# Designing a minibinder against the protease Prp

The target is Prp, a ribosomal processing cysteine protease from Eubacteriaceae. The site is a mostly helical surface with a loop at one end, where nonpolar side chains lie among polar and charged ones.

Target sequence: MITCNFQREDGMIKSLVVNGHSGYDDIGKDIVCAAVSTLTISAINGLLEYVKLEFYYKVNEDGFLEFRIPEIYDDKQFTKAKAILETLYLGLKSIEKEYESYVKVVG

Starting binder sequence: MPYYLDDEALEEFKELIEDVVVKRAKEYIEKLSDEDSEELKEAIEEFIKNLRKNVEKFAKKPLG

The two are predicted to dock like this:
Amino acid sequence: MITCNFQREDGMIKSLVVNGHSGYDDIGKDIVCAAVSTLTISAINGLLEYVKLEFYYKVNEDGFLEFRIPEIYDDKQFTKAKAILETLYLGLKSIEKEYESYVKVVG
Amino acid sequence: MPYYLDDEALEEFKELIEDVVVKRAKEYIEKLSDEDSEELKEAIEEFIKNLRKNVEKFAKKPLG
């Protein structure tokens, strides 16, 4: 099971920790693992390249992923970051709904 | 760290991304009013664009 643990402050997503293994299928066939990775990496890419936000993140080969969002003072950056992070959350919740035994979303 | 999905898994993965993930993101956009920030809609569209680009990384086969 993959666990996606979101932490929020005043409704704003401040961090995500992803850990565990889906156990859905083998590495070359595990579309659940691929979907979670694609969602999380796409959000990191958007925050780095589109929002131009500097933040802590860590990714390793065991499927562990972590990021932490700093306080955002610019209103446009805040709006863009919030949109990306909430869309990430909704996407992971939809995968959780389709694959309840393999993905859990907390927070 | 990217890995390749086999052809059958890749097609299922593309359908999962489009039918579940992109669909949910588009539903979020549809619930926004016309008066909501254009920056909000644009950020969600960029996320969808990134999803589609990253899906293709699982489709890369070794070059012949």

The 64-residue binder meets this site with an N-terminal loop and two helices. Every structure and outcome here comes from computer modelling, not from measurement. Each design mutates the best design so far and is compared with it.

## Helix 1

In the binder's first helix, Glu12 rests against target Ile31, and Leu16 against target Ile31, Ala35 and Tyr99. What do E12Y and L16R do together?

Prediction: The pair is predicted to be harmful. Tyr12 still touches Ile31, while Arg16 trades the leucine's packing for a salt bridge with target Glu98. The charge pair may not repay the lost nonpolar contact, though either mutation could be responsible.

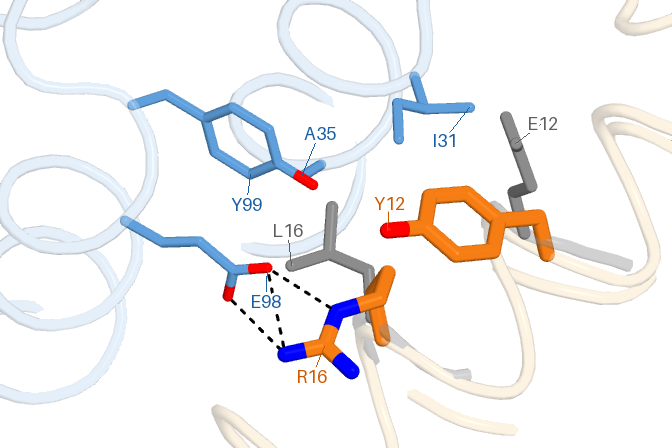
L16R and E12Y, with old side chains in gray, new ones in orange, and target Ile31, Ala35, Glu98 and Tyr99 in blue. These views use one predicted model apiece and draw its polar contacts as dashes; the description keeps to bonds found in a majority of the models.

One turn along, binder Val20 lies against target Ser94 and Glu98. How does V20H fare?

Prediction: Predicted affinity is lower. His20 hydrogen-bonds to both residues and touches target Ile95, but binder Val21 loses Ile95 and binder Arg24 loses target Leu90. The larger ring may gain its polar contacts at the expense of neighbouring packing.

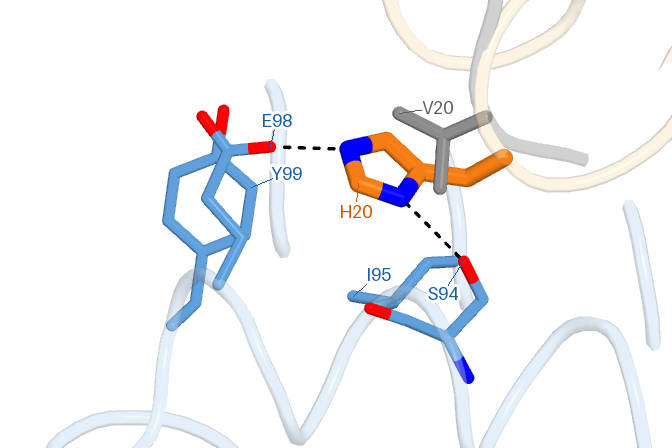
V20H beside target Ser94, Ile95, Glu98 and Tyr99.

Binder Arg24 leans on target Leu90. What follows from R24H?

Prediction: This design comes out behind in the prediction. His24 leaves Leu90 and only grazes target Ser94, probably because it lacks arginine's long, flexible reach.

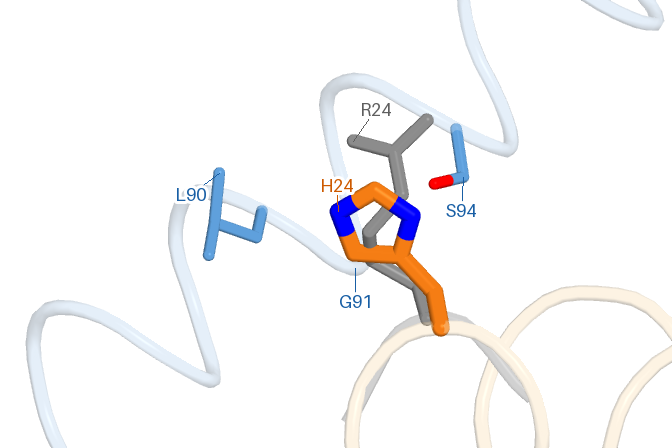
R24H with target Leu90, Gly91 and Ser94.

## The middle of helix 2

In the binder's second helix, Ala43 touches target Lys80, while Leu51 nestles against target Thr38, Leu39 and Ser42. What happens with A43K and L51F?

Prediction: The combination is predicted to be severely damaging. No reliable bound arrangement emerges, so there are no new contacts to read. Lysine might repel Lys80, and phenylalanine might crowd the leucine's space, but the effects cannot be separated.

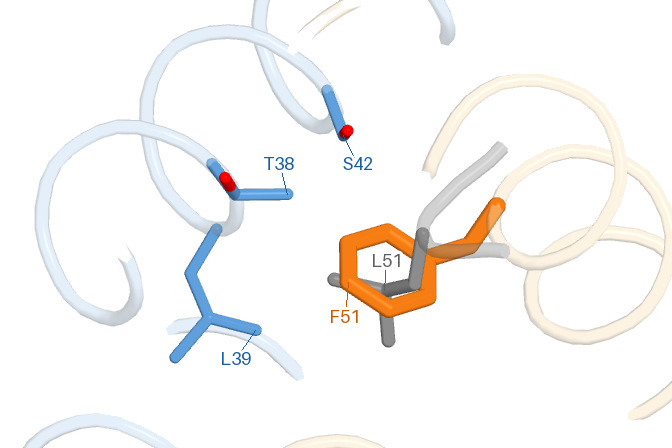
L51F with target Thr38, Leu39 and Ser42.

What if L51A alone shortens that binder leucine, which lies against target Thr38, Leu39 and Ser42?

Prediction: The mutation is predicted to be harmful. Ala51 has a backbone hydrogen bond to Ser42 but none of the leucine's packing, which suggests that this spot needs more nonpolar bulk than a methyl group offers.

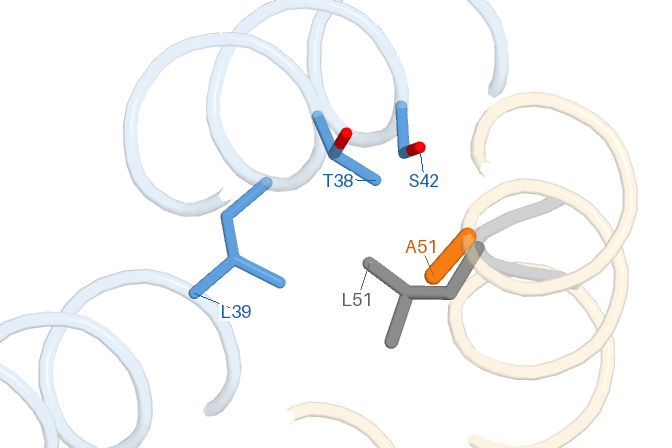
L51A facing target Thr38, Leu39 and Ser42.

Binder Glu46 sits against target Tyr50. How does E46V compare?

Prediction: Predicted affinity is higher, and E46V is carried forward in the best design so far. Val46 keeps the Tyr50 contact, and binder Ala43 now also reaches target Ile84. A compact nonpolar group plausibly suits the aromatic ring better than a carboxylate, which is costly to shield from water.

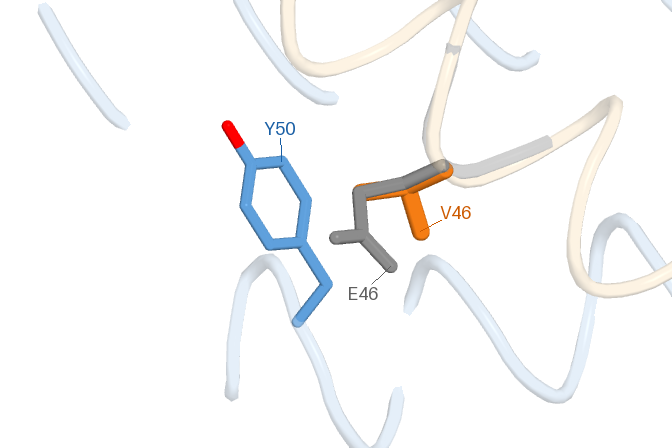
E46V next to target Tyr50.

## The N-terminal region and helix 2

Asp6, in the binder's loop, touches target Lys29 and shares a backbone hydrogen bond with target Gly28. Binder Leu51 still contacts target Thr38, Leu39 and Ser42. What is the effect of D6W with L51D?

Prediction: The design falls far behind in the prediction. Trp6 preserves the backbone bond and lies against Gly28 and Lys29. Asp51 hydrogen-bonds to Ser42 but gives up the leucine's packing. Placing a charge beside Leu39 is a likely cost, although the tryptophan may contribute.

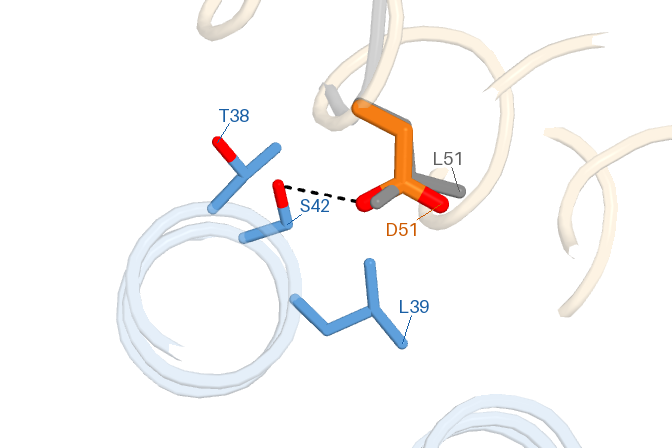
L51D among target Thr38, Leu39 and Ser42.

Early in helix 1, binder Ala9 fits against target Lys29. What does A9Q do?

Prediction: It lowers predicted affinity. Gln9 only brushes target Asp25, Lys29 and Ile31. The backbone bond to target Gly28 moves from binder Asp6 to Tyr4, and binder Leu5 loses its Gly28 contact. The longer side chain appears to shift the binder's loop.

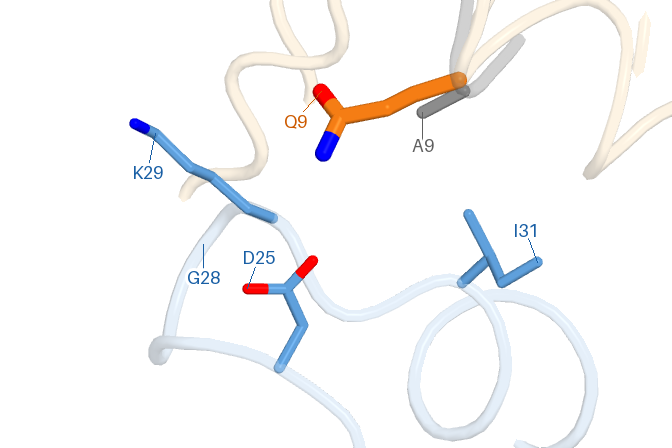
A9Q near target Asp25, Gly28, Lys29 and Ile31.

Binder Leu5 lies along target Gly28 and Lys29, and binder Ala43 meets target Lys80 and Ile84. How does a design with L5F and A43R fare?

Prediction: Predicted affinity is much lower, and the binder cannot be placed with confidence. Both designs with a long, positive residue at binder position 43 behave this way, hinting at crowding or repulsion near Lys80. Each carries another mutation, however, so the cause stays uncertain.

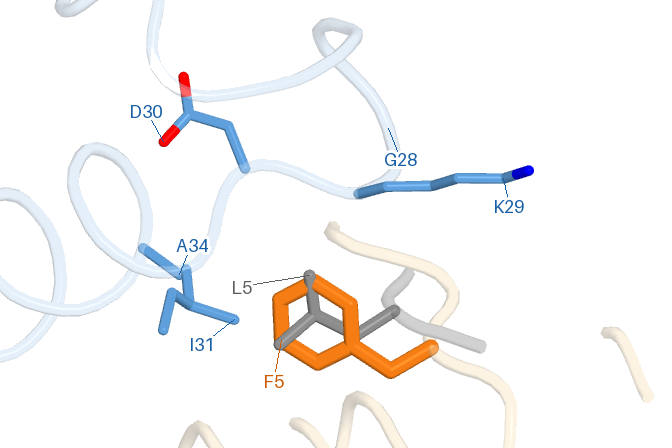
L5F with target Gly28, Lys29, Asp30, Ile31 and Ala34.

Late in helix 2, binder Phe58 touches target Ala34, beyond the place where binder Leu51 meets target Thr38, Leu39 and Ser42. What comes of L51K with F58L?

Prediction: Together they are predicted to be very damaging. The modelled complex is too uncertain to show contacts. Lysine may bring a charge into a spot suited to nonpolar packing, and losing the ring at binder position 58 could add to the cost.

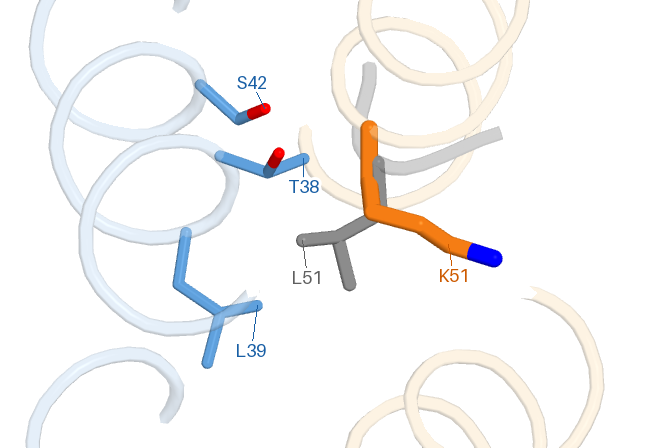
L51K with target Thr38, Leu39 and Ser42.

Binder Leu40 rests on target Ala83, and binder Leu51 on target Thr38, Leu39 and Ser42. What do L40A and L51I do together?

Prediction: This design comes out ahead in the prediction, so both mutations join E46V in the best design so far. Ile51 retains the packing against Thr38 and Leu39 and the backbone bond to Ser42. Ala40 hardly reaches the target, but binder Ile44 takes over Ala83 and binder Phe47 gains target Ile84. The helix may settle more snugly, though neither mutation can be credited alone.

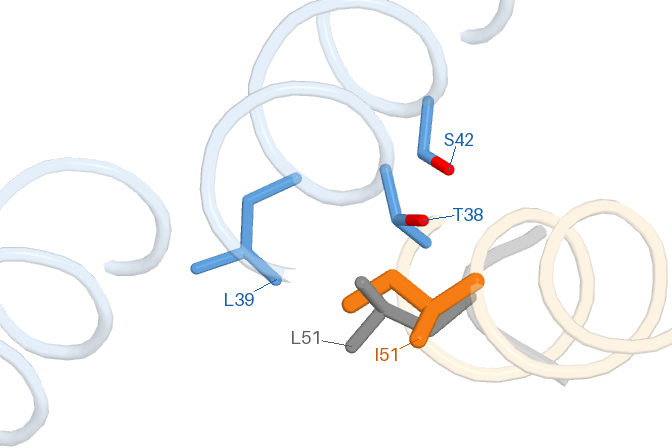
L51I beside target Thr38, Leu39 and Ser42.

Binder Met1 makes no lasting contact with the target, while binder Ala9 touches target Lys29. What results from M1Q with A9Q?

Prediction: Predicted affinity is about unchanged, and neither mutation is kept. Gln1 hydrogen-bonds to target Ser37. Gln9 again makes only glancing contact, and the backbone bond to target Gly28 again moves to binder Tyr4. The Ser37 bond may offset a cost of A9Q, but the parent design has also changed since A9Q was tried alone.

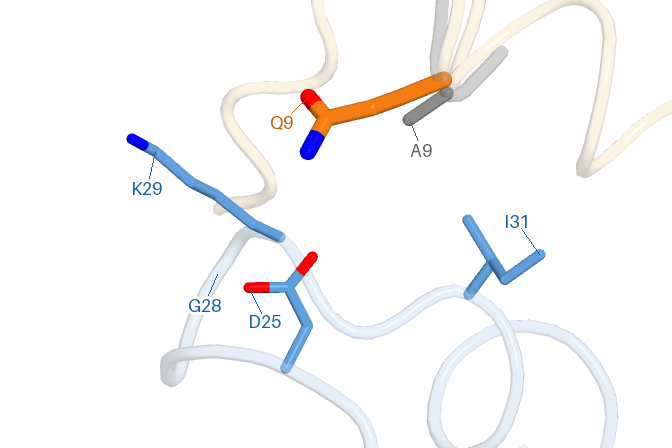
A9Q with target Asp25, Gly28, Lys29 and Ile31.

## The edges of the interface

Near the start of helix 2, binder Glu39 lies against target Lys76, Thr79 and Lys80 and forms a salt bridge with Lys76. How does E39D fare?

Prediction: The mutation is predicted to be harmful. Asp39 still touches both lysines, but the salt bridge is gone. Aspartate has the same charge on a chain one carbon shorter, so reach seems to matter here.

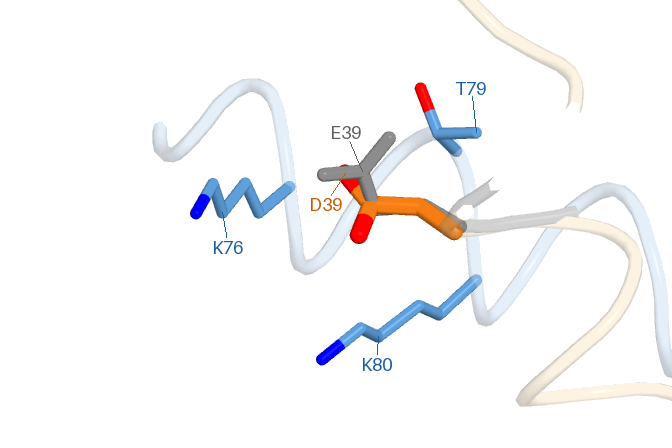
E39D facing target Lys76, Thr79 and Lys80.

Binder Tyr3 contacts target Ile27 and Gly28 and hydrogen-bonds to the backbone of target Asp30 and Ala34. Binder Val20 touches target Ser94 and Glu98. What happens with Y3F and V20H?

Prediction: The pair comes out behind in the prediction. Phe3 sits against target Ile27, Cys33 and Ala34 but has no hydroxyl to make the tyrosine's bonds. His20 again bonds to Ser94 and Glu98 while binder Val21 loses target Ile95. Because V20H is unfavorable alone in the starting design, the share due to Y3F is unclear.

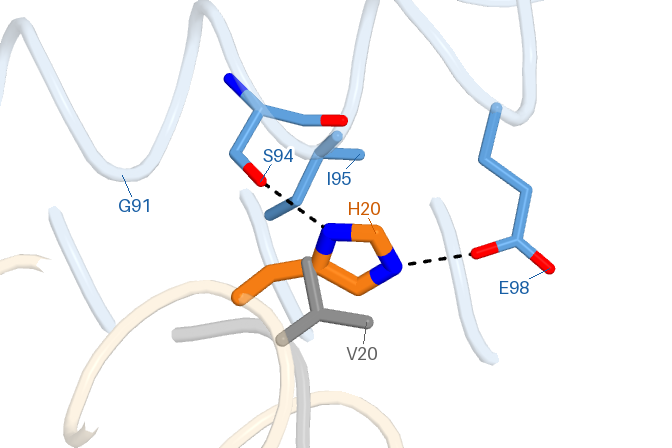
V20H near target Gly91, Ser94, Ile95 and Glu98.

Binder Asp36 only skims target Thr79, while binder Glu39 pairs with target Lys76 and touches Thr79 and Lys80. What is the effect of D36L with E39D?

Prediction: Predicted affinity is lower. Leu36 finds no stable partner, and Asp39 keeps only Lys80. The missing salt bridge could account for the result, with no sign that the leucine compensates.

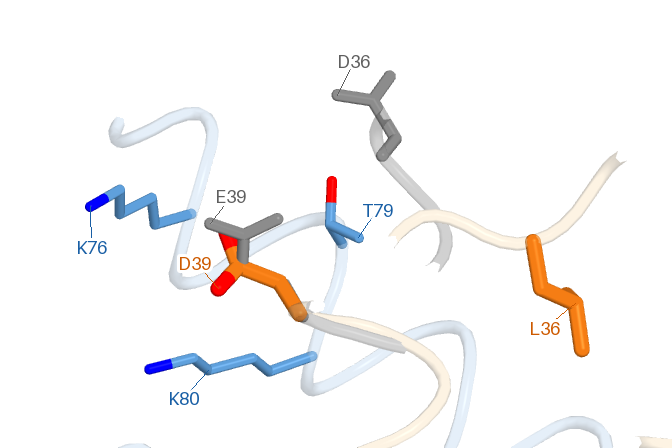
E39D and D36L with target Lys76, Thr79 and Lys80.

Binder Tyr3 bonds to the target backbone at Asp30 and Ala34, and binder Glu39 forms its salt bridge with target Lys76. How do Y3F and E39D fare together?

Prediction: This combination is predicted to be damaging. Phe3 touches target Ile27 and Ala34, and Asp39 touches target Lys76, Thr79 and Lys80, yet the hydrogen bonds and salt bridge disappear. Staying in contact apparently does not replace those polar interactions, although the effect of Y3F is not isolated.

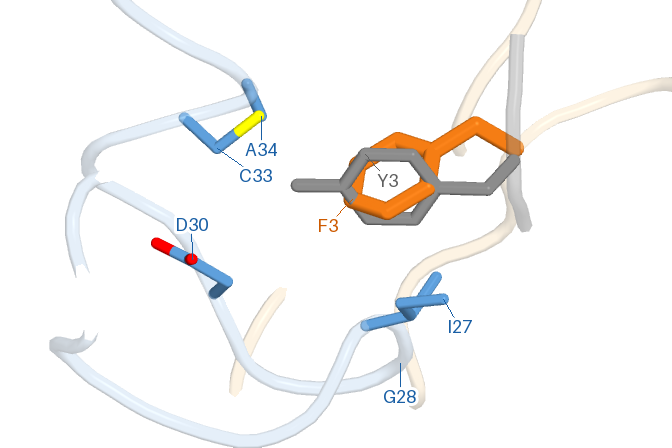
Y3F among target Ile27, Gly28, Asp30, Cys33 and Ala34.

Binder Arg24 lies against target Leu90, and binder Ile44 against target Ala83. What follows from R24K with I44Y?

Prediction: The design has lower predicted affinity. Lys24 moves to target Ser94 and Tyr44 to target Thr87, while binder Ile17 loses target Ala35 and binder Phe47 loses target Leu39. The bulky tyrosine may disturb central packing, or the loss of Leu90 may matter, as with R24H.

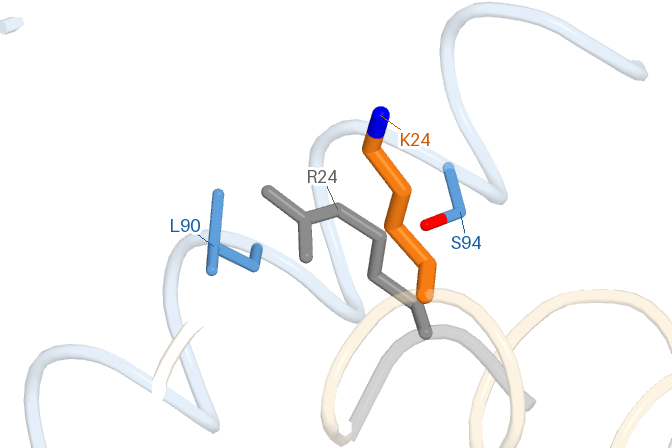
R24K with target Leu90 and Ser94.

## The whole interface

The best design overall carries L40A, E46V and L51I. It comes out far ahead of the starting design in the prediction, and its interface is modelled with confidence.

Final binder sequence: MPYYLDDEALEEFKELIEDVVVKRAKEYIEKLSDEDSEEAKEAIEVFIKNIRKNVEKFAKKPLG

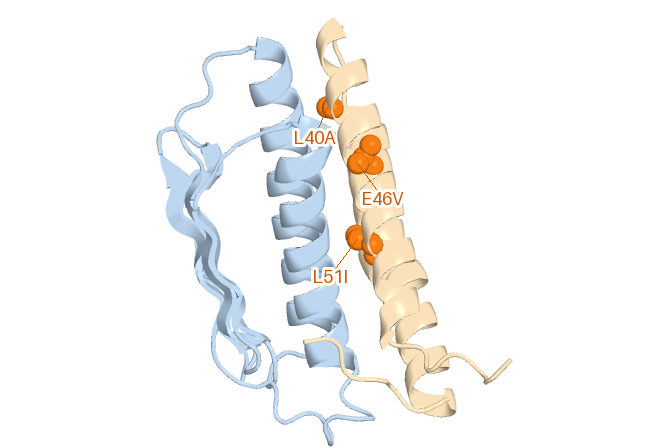
The final complex, with the target in pale blue, the binder in pale orange, and the side chains from L40A, E46V and L51I as orange spheres.

The predictions favor a closely fitting nonpolar face on helix 2. Binder position 51 suits isoleucine or leucine against target Thr38 and Leu39, and position 46 does better with valine than glutamate against target Tyr50. Alanine serves at binder position 43, and at 40 in combination with Ile51. Binder Phe47 spans the target helices carrying Leu39 and Thr87, and binder Phe13, Ile17 and Val21 add packing from helix 1, though no mutation tests these residues.

Around this center, the favored binder keeps Leu16 and Val20 nonpolar, Ala9 small beside the target's loop, Arg24 against target Leu90, and Glu39 long enough to pair with target Lys76. It also keeps the Tyr3 hydroxyl, whose value is suggested only by paired mutations.

The predictions argue against shrinking binder position 51 to alanine, shortening Glu39, or gaining polar contacts on helix 1 at the cost of packing. With less certainty, since these mutations come in pairs, they also disfavor a charge or an aromatic ring at position 51 and a long, positive side chain at position 43.